The target was a DUF1874 domain-containing protein from Chloroflexota.

Target sequence: MTTYLGNALSLNMFDIGADGLQIDIRPILPAEIPADAISIIGHEDMAALVARVLGRVVYVNRESVTLTQGDILFVAQYRGPRLAAGETQLPSGAKLEFYRVTTKRSS

Starting antibody Fv, with heavy and light chains each numbered sequentially: VH: EVQLVESGGGLVQPGRSLRLSCAASGFTFSLYSMHWARQVPGKGLEWVSGINSDGSLTEYADSVKGRFAMSRDNAKNSLYLEMNSLRTEDTALYYCAKGDVTKGSRQSLVLAVWGQGTTVTVSS VL: DIQMTQSPSSLSASVGDRVTITCRASQSVNSYLSWYQQKPGKAPKLLINSAKFLQSGVPPWFSGSGSGTDFTLTISSLQPEDFATYYCQQSRRRPFTFGQGTKVEIK

The predicted pose of the binder on its target:
């Protein structure tokens, strides 16, 4: 099982196969994000905001991944005004929400 | 300062059961995946099983799937391996290991810290 | 399963020698490869993560290289404390398979 921390969710991240895939998405608290999750956050501004919320370093990694069964993706979702270049603080009225994403083969 | 101490190994007959424990200290146990690995005499290292940080997902090597059950108690900083239907080929030194990711932009999951192991011998 | 094949299985070397150990994966593991050192009677110790990044406290005469299927651990000047068995491990796909090990012995 490999655990990832990212800032986006797209179908390209999954090996869906002919039998389909069930995807479970659940909200979670920042304190529940595993410390051994591999970062796949691609932008320095987003990584800095997530790091501030989590209270630990979050590295930038622009490589694509495909989740396989048994992998877990944590998604940091930003809701708010577009971040200015170099912005590392959460703008007033913005939110950073976290979700846990898992998969199960359709039977 | 990270310490992992395995216990519960011993000599058992084939078909019997044994439960291994691993006591963890020096880190926030509930934030890390935990793993069991073993070293069979005359062979190298083999990954046995893994459990995610909250215990909701477990995975097993094919050689032990259906016979071994891994669990954790985050309140007690403890990891467990219940081994059922033991076979002579399960004879090994069993290690508890802490999962981690490394610094930098190109991270990978590693078994960052290992215990000293507990010996399981399955013999008639 | 991804098979990991190390070469050589053992070698004899003198203090100061350059030692090269190779690890080949049966399919691509990208950079998800680690090197471990194990001394007799001791637990394995992580040396190198992500193919080439040294763990904290690892001497600078260790280095790693490679990606995909072919990986190399190099000890540029062998020291007395480096006589040990070395294992590679892939962590791209379960099961997280190890190489069979390379024993480095004093000549």
């Amino acid at each position: 099982m490999t655990t990832y921390l990212g800032n986006a969710l797209s179908l390209n991240m999954f090996d869906i196969g002919a039998d389909g895939l069930q995807i479970d998405i659940r909200p979670i608290l920042p304190a529940e994000i595993p410390a051994d999750a591999i970062s796949i956050i691609g932008h320095e501004d987003m990584a800095a905001l997530v790091a501030r919320v989590l209270g630990r370093v979050v590295y930038v990694n622009r490589e694509s991944v495909t989740l396989t069964q048994g992998d877990i993706l944590f998604v940091a979702q930003y809701r708010g005004p577009r971040l200015a270049a170099g912005e590392t603080q959460l703008p007033s009225g913005a939110k950073l929400e976290f979700y846990r994403v898992t998969t199960k083969r359709s039977s | 300062e990270v310490q992992l101490v395995e216990s519960g190994g011993g000599l058992v007959q084939p078909g019997r059961s044994l439960r291994l424990s691993c006591a963890a200290s020096g880190f926030t146990f509930s934030l890390y995946s935990m793993h069991w690995a073993r070293q069979v005499p005359g062979k190298g290292l083999e990954w046995v099983s893994g459990i995610n940080s909250d215990g909701s997902l477990t995975e097993y090597a094919d050689s032990v799937k259906g016979r071994f059950a891994m669990s954790r108690d985050n309140a007690k900083n403890s990891l467990y391996l219940e081994m059922n239907s033991l076979r002579t080929e399960d004879t090994a030194l069993y290690y508890c290991a802490k999962g981690d990711v490394t610094k930098g932009s190109r991270q990978s999951l590693v078994l960052a810290v290992w215990g000293q192991g507990t010996t399981v011998t399955v013999s008639s | 399963d991804i098979q990991m094949t190390q070469s050589p299985s053992s070698l004899s070397a003198s203090v100061g020698d350059r030692v090269t150990i190779t690890c080949r994966a049966s399919q691509s593991v990208n950079s998800y490869l680690s090197w471990y050192q194990q001394k007799p009677g001791k637990a394995p110790k992580l040396l190198i993560n992500s193919a080439k990044f040294l763990q904290s406290g690892v001497p600078p005469w260790f280095s790693g290289s490679g990606s995909g299927t072919d990986f190399t651990l190099t000890i540029s000047s062998l020291q007395p404390e480096d006589f040990a068995t070395y294992y590679c491990q892939q962590s791209r796909r379960r099961p997280f398979t190890f190489g069979q090990g390379t024993k480095v012995e004093i000549k």

All structures were modelled, and computation rather than experiment decided whether a change strengthened binding, weakened it or left it alone.

## Candidate 1: heavy position 31

Valine in place of heavy Leu31, in CDR-H1, was predicted to diminish binding sharply relative to the starting design, which served as the first reference. Leucine had rested against the target's Ala35 and shared a main-chain hydrogen bond with it. With valine, the complex could not be modelled reliably. Valine branches at the beta carbon, next to the backbone, and may have disturbed that close approach.

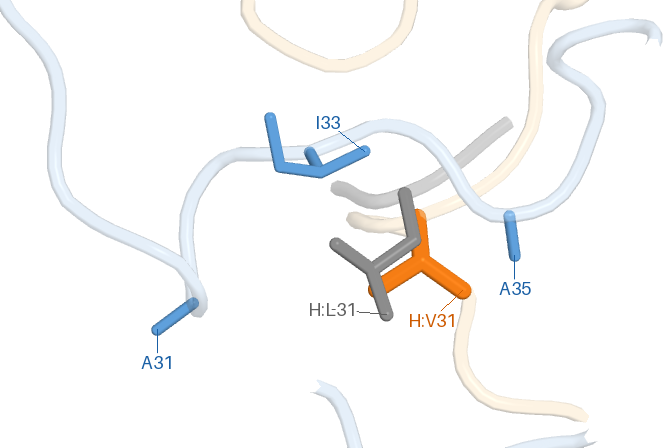
Valine in place of heavy Leu31, laid onto the earlier design's pose near target Ala31, Ile33 and Ala35, with the old side chain gray, the new one orange and target residues blue. Dashes in these pictures mark polar contacts in a single prediction; the discussion ignores those that don't recur across predictions.

## Candidate 2: heavy position 31

Isoleucine in place of heavy Leu31 was predicted to be severely damaging. Again, no dependable binding arrangement emerged. Isoleucine matches leucine in size and hydrophobicity but branches like valine, which suggested that shape mattered beside the target's Ala35. The starting design remained the reference.

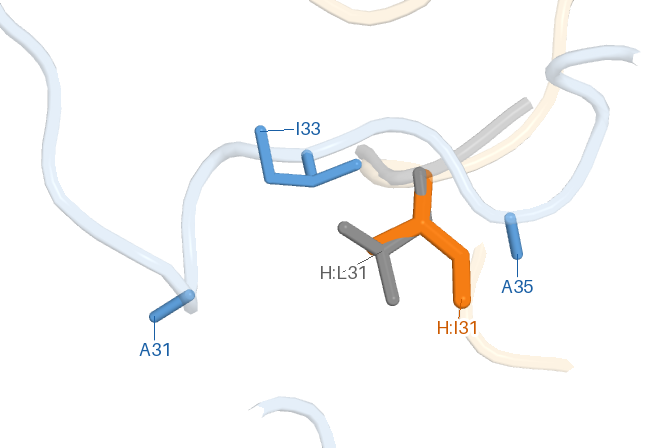
Isoleucine in place of heavy Leu31, laid onto the earlier design's pose near target Ala31, Ile33 and Ala35.

## Candidate 3: heavy position 57

Asparagine in place of heavy Leu57, in CDR-H2, was predicted to boost binding. Leucine had lain against the target's Met1, Gly70 and Ile72. Asparagine kept the Met1 contact, let go of Ile72 and formed a hydrogen bond to the Gly70 backbone. An exposed loop backbone offers polar groups that leucine cannot satisfy, so the amide was probably a better match.

The gain came despite other losses: heavy Asn52 left target Ile72, heavy Val101 left target Ala37, and light Arg94 lost its salt bridge to target Asp71. This candidate became the reference.

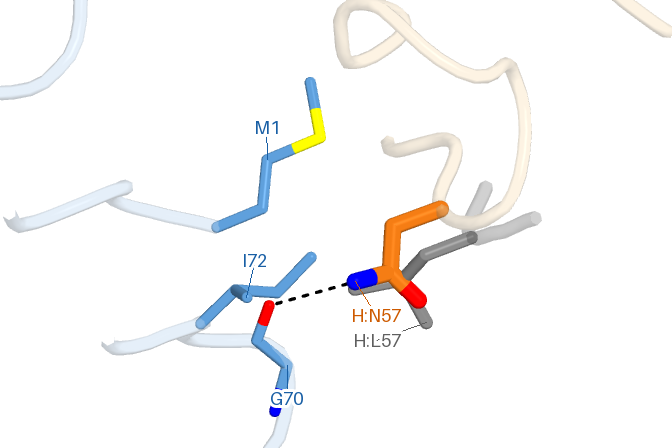
Asparagine in place of heavy Leu57, with target Met1, Gly70 and Ile72.

## Candidate 4: heavy position 108

With glutamine in place of heavy Ser108, in CDR-H3, the prediction was for stronger binding. Neither residue touched the target consistently, and heavy Val101 lost its contact with target Ile38, so the contacts did not explain the gain. An effect on the loop's own conformation was one possibility. Gln108 joined Asn57 in the reference.

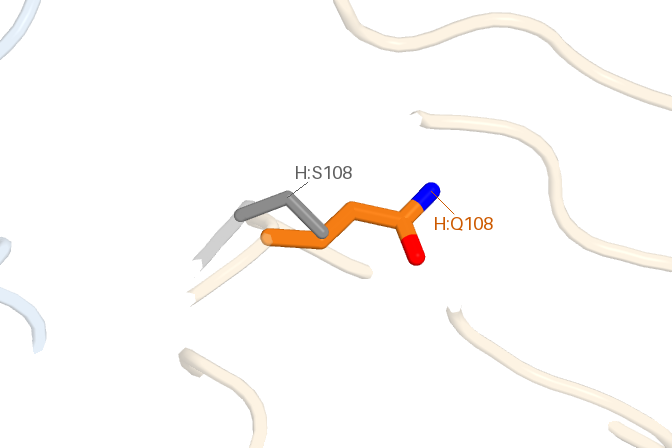
Glutamine in place of heavy Ser108, with no target residue near enough to be drawn.

## Candidate 5: heavy position 100

Glutamate in place of heavy Asp100, in CDR-H3, was predicted to diminish binding. Both residues only grazed the target's Asp36. Light Arg94 gained a hydrogen bond to target Thr2, while heavy Tyr32 stopped leaning on Asp36. Since the charge was unchanged, the extra methylene may have unsettled the surrounding loops. The reference kept aspartate.

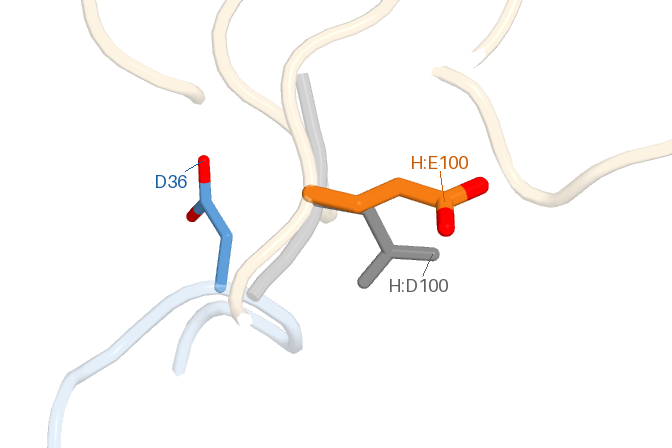
Glutamate in place of heavy Asp100, with target Asp36.

## Candidate 6: heavy position 104

A steep drop in binding was predicted for aspartate in place of heavy Gly104, in CDR-H3. Glycine had only brushed the target's Tyr59. The new residue made a backbone hydrogen bond to it, heavy Lys103 traded its packing against Tyr59 for a backbone hydrogen bond, and heavy Gln107 settled against target Ser39 and Tyr59.

Meanwhile, heavy Tyr32 and Leu109 both lost touch with target Asp36. Removing a flexible glycine may have reshaped the loop, favoring Tyr59 at the expense of a more valuable site. The substitution was dropped.

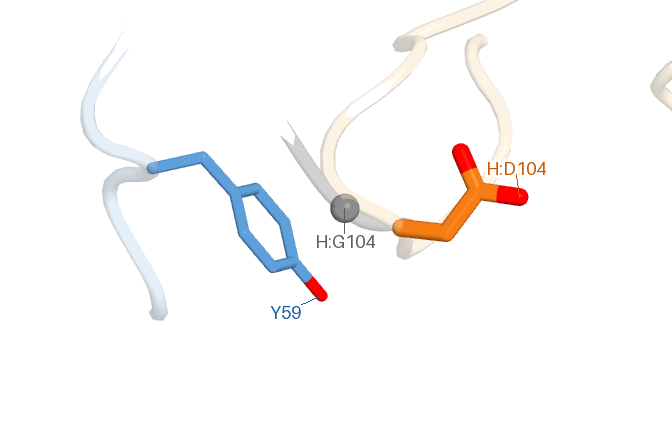
Aspartate in place of heavy Gly104, with target Tyr59.

## Candidate 7: heavy position 33

Alanine in place of heavy Ser33, in CDR-H1, was predicted to be damaging. Serine had hydrogen-bonded to the target's Asp36 through both backbone and side chain, and alanine kept only the backbone bond. Heavy Leu109 also moved from Asp36 to target Ile38, and heavy Gln107 picked up target Tyr59. A hydroxyl is a good partner for a carboxylate, and its removal was the likeliest cause. Serine stayed.

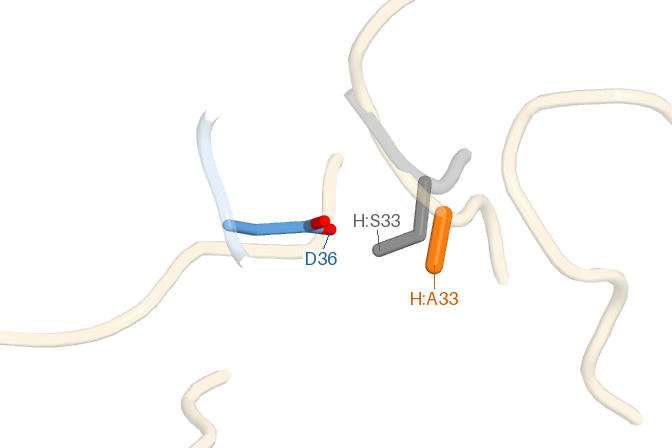
Alanine in place of heavy Ser33, with target Asp36.

## Candidate 8: heavy position 33

Phenylalanine in place of heavy Ser33 was predicted to diminish binding drastically. The model gave no trustworthy placement on the target. Like alanine, phenylalanine lacks a hydroxyl for the target's Asp36, and its ring probably also crowded a space suited to a small residue. The reference was unchanged.

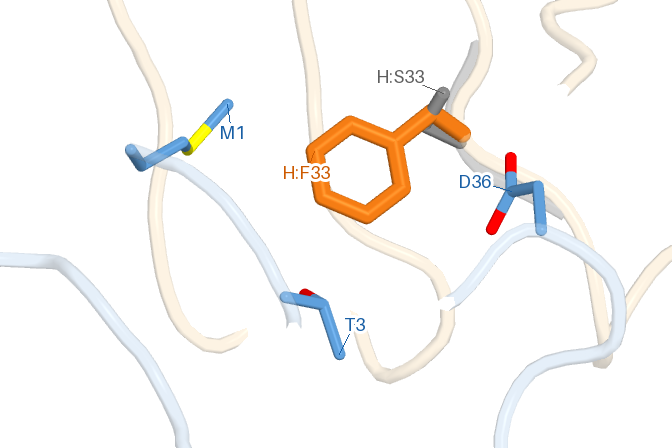
Phenylalanine in place of heavy Ser33, with target Met1, Thr3 and Asp36.

## Candidate 9: heavy position 31

For serine in place of heavy Leu31, the prediction was weaker binding. In the current reference, leucine lay against the target's Glu32 while keeping its main-chain bond to Ala35. Serine gave up Glu32, touched Pro34 and Ala35, and made main-chain bonds with Ala35 and Asp36. Heavy Val101 regained target Ile38 and light Arg94 bonded to target Thr2, but heavy Asn57 lost its bond to target Gly70 and heavy Leu109 left Asp36.

Unbranched serine preserved a bound arrangement where valine and isoleucine had not, yet it apparently lacked leucine's useful reach. Leucine was retained.

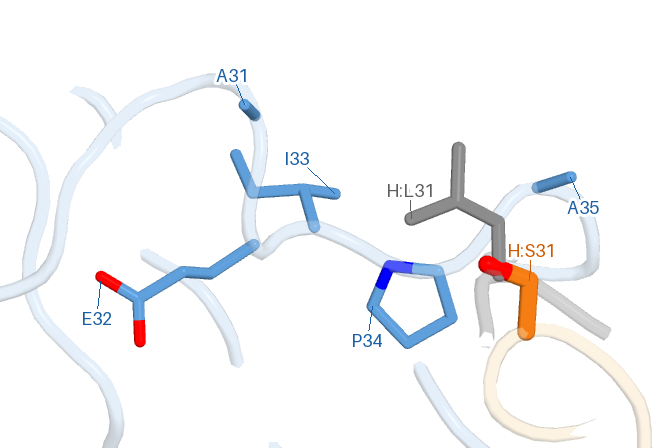
Serine in place of heavy Leu31, with target Ala31, Glu32, Ile33, Pro34 and Ala35.

## Candidate 10: heavy position 101

Glycine in place of heavy Val101, in CDR-H3, was predicted to be highly damaging. Valine had sat against the target's Asp36, and without it the docking became uncertain. Glycine removes the side chain and loosens the backbone, and either effect could have been responsible. The reference kept valine.

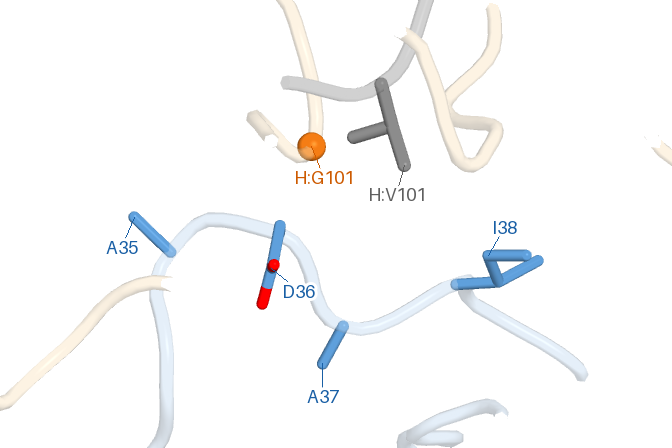
Glycine in place of heavy Val101, with target Ala35, Asp36, Ala37 and Ile38.

## Candidate 11: heavy position 52

Predicted binding fell markedly with isoleucine in place of heavy Asn52, in CDR-H2. Asparagine had touched the target's Met1, and isoleucine reached Ile72 as well. Light Arg94 gained a hydrogen bond to target Thr2, while heavy Leu31 lost target Glu32. These changes did not readily explain so large a penalty, although the amide may have helped hold its own loop in shape. Asparagine stayed.

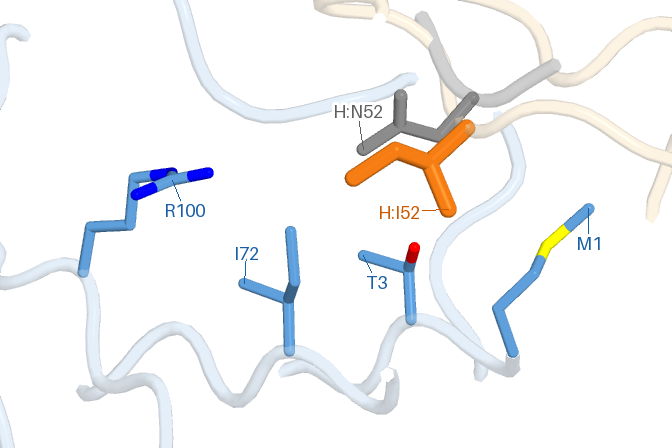
Isoleucine in place of heavy Asn52, with target Met1, Thr3, Ile72 and Arg100.

## Candidate 12: heavy position 105

Leucine in place of heavy Ser105, in CDR-H3, was predicted to diminish binding greatly. Serine had skimmed the target's Tyr59, Val60 and Asn61. Leucine skimmed just Val60 and Asn61, and heavy Leu31 lost target Glu32. A large hydrophobic group with little to bury itself against may have suited this position poorly. It was not carried forward.

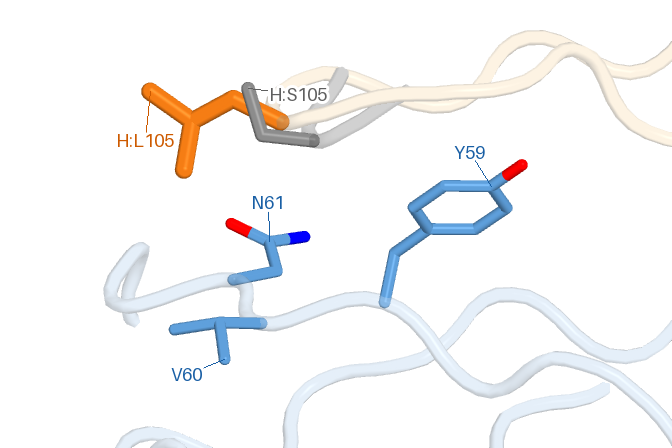
Leucine in place of heavy Ser105, with target Tyr59, Val60 and Asn61.

## Candidate 13: heavy position 105

Asparagine in place of heavy Ser105 was predicted to be tolerated, with binding about the same. It lightly touched the target's Tyr59 and Val60, though no longer Asn61. Because asparagine branches much as leucine does, polarity seemed a likely reason for their different outcomes. With no clear gain, the reference kept serine.

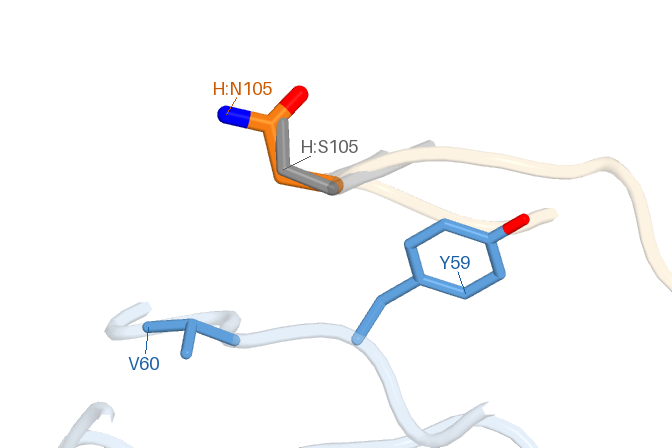
Asparagine in place of heavy Ser105, with target Tyr59 and Val60.

## Candidate 14: heavy position 99

Alanine in place of heavy Gly99, at the start of CDR-H3, was predicted to be advantageous. Both residues made only glancing contact with the target's Asp36, and no contacts changed elsewhere to account for the gain. Alanine restricts backbone motion and may have steadied the base of the loop. This candidate became the reference.

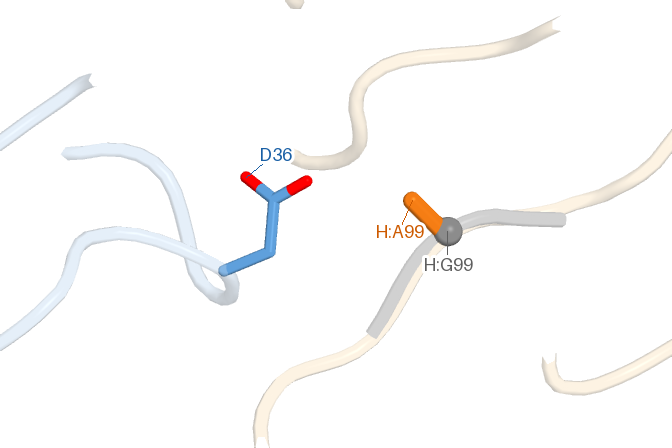
Alanine in place of heavy Gly99, with target Asp36.

## Candidate 15: heavy position 59

Tryptophan in place of heavy Glu59, in CDR-H2, was predicted to be very damaging. Glutamate had both touched the target's Met1 and hydrogen-bonded to its backbone, whereas tryptophan only touched it. Light Arg94 also came to rest against Met1, and heavy Tyr32 lost target Asp36. A carboxylate suits the amino end of a chain, and the bulky ring probably could not replace that polar pairing. Glutamate was kept.

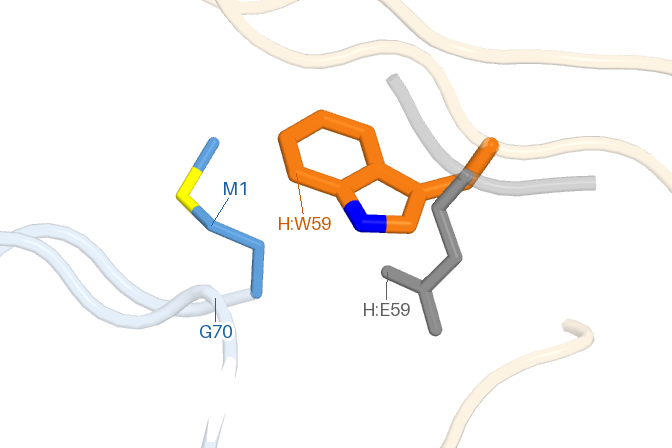
Tryptophan in place of heavy Glu59, with target Met1 and Gly70.

## The resulting design

The best design overall was candidate 14, which carried heavy Asn57, Ala99 and Gln108. It was predicted to bind far better than the starting antibody, with a confidently modelled interface.

Final sequence: VH: EVQLVESGGGLVQPGRSLRLSCAASGFTFSLYSMHWARQVPGKGLEWVSGINSDGSNTEYADSVKGRFAMSRDNAKNSLYLEMNSLRTEDTALYYCAKADVTKGSRQQLVLAVWGQGTTVTVSS VL: DIQMTQSPSSLSASVGDRVTITCRASQSVNSYLSWYQQKPGKAPKLLINSAKFLQSGVPPWFSGSGSGTDFTLTISSLQPEDFATYYCQQSRRRPFTFGQGTKVEIK

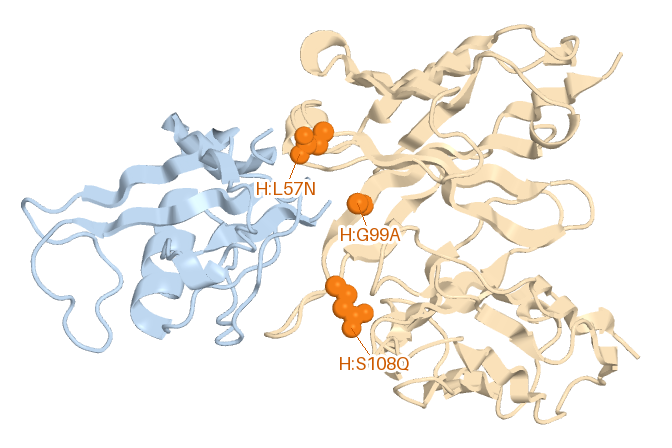
The whole final complex, with the target pale blue, the binder pale orange and the side chains that differ from the start as orange spheres.

## What the predictions favored

The target's stretch from Glu32 to Asp36 appeared central. The predictions favored leucine at heavy 31, bonded to the Ala35 backbone, and a small hydroxyl side chain at heavy 33 for Asp36. Heavy Tyr32, Val101 and Leu109 supplied packing around that aspartate.

Around the target's Met1 and Gly70, polar residues were preferred: asparagine at heavy 52 and 57 and glutamate at heavy 59. Light Arg94 also bonded to the Met1 backbone. Heavy Asp54 and Ser56 engaged target Arg100, heavy Arg106 paired with target Glu63, and heavy Gln107 met target Ile38 and Ser39, although none of these positions was varied.

Within heavy CDR-H3, the predictions favored alanine at 99, aspartate at 100, glycine at 104, serine or asparagine at 105 and glutamine at 108, all with little direct side-chain contact. They argued against beta-branching at heavy 31, bulky hydrophobic residues at heavy 33, 52, 59 and 105, removing the heavy Val101 side chain, and gaining contacts elsewhere at the cost of those around the target's Asp36.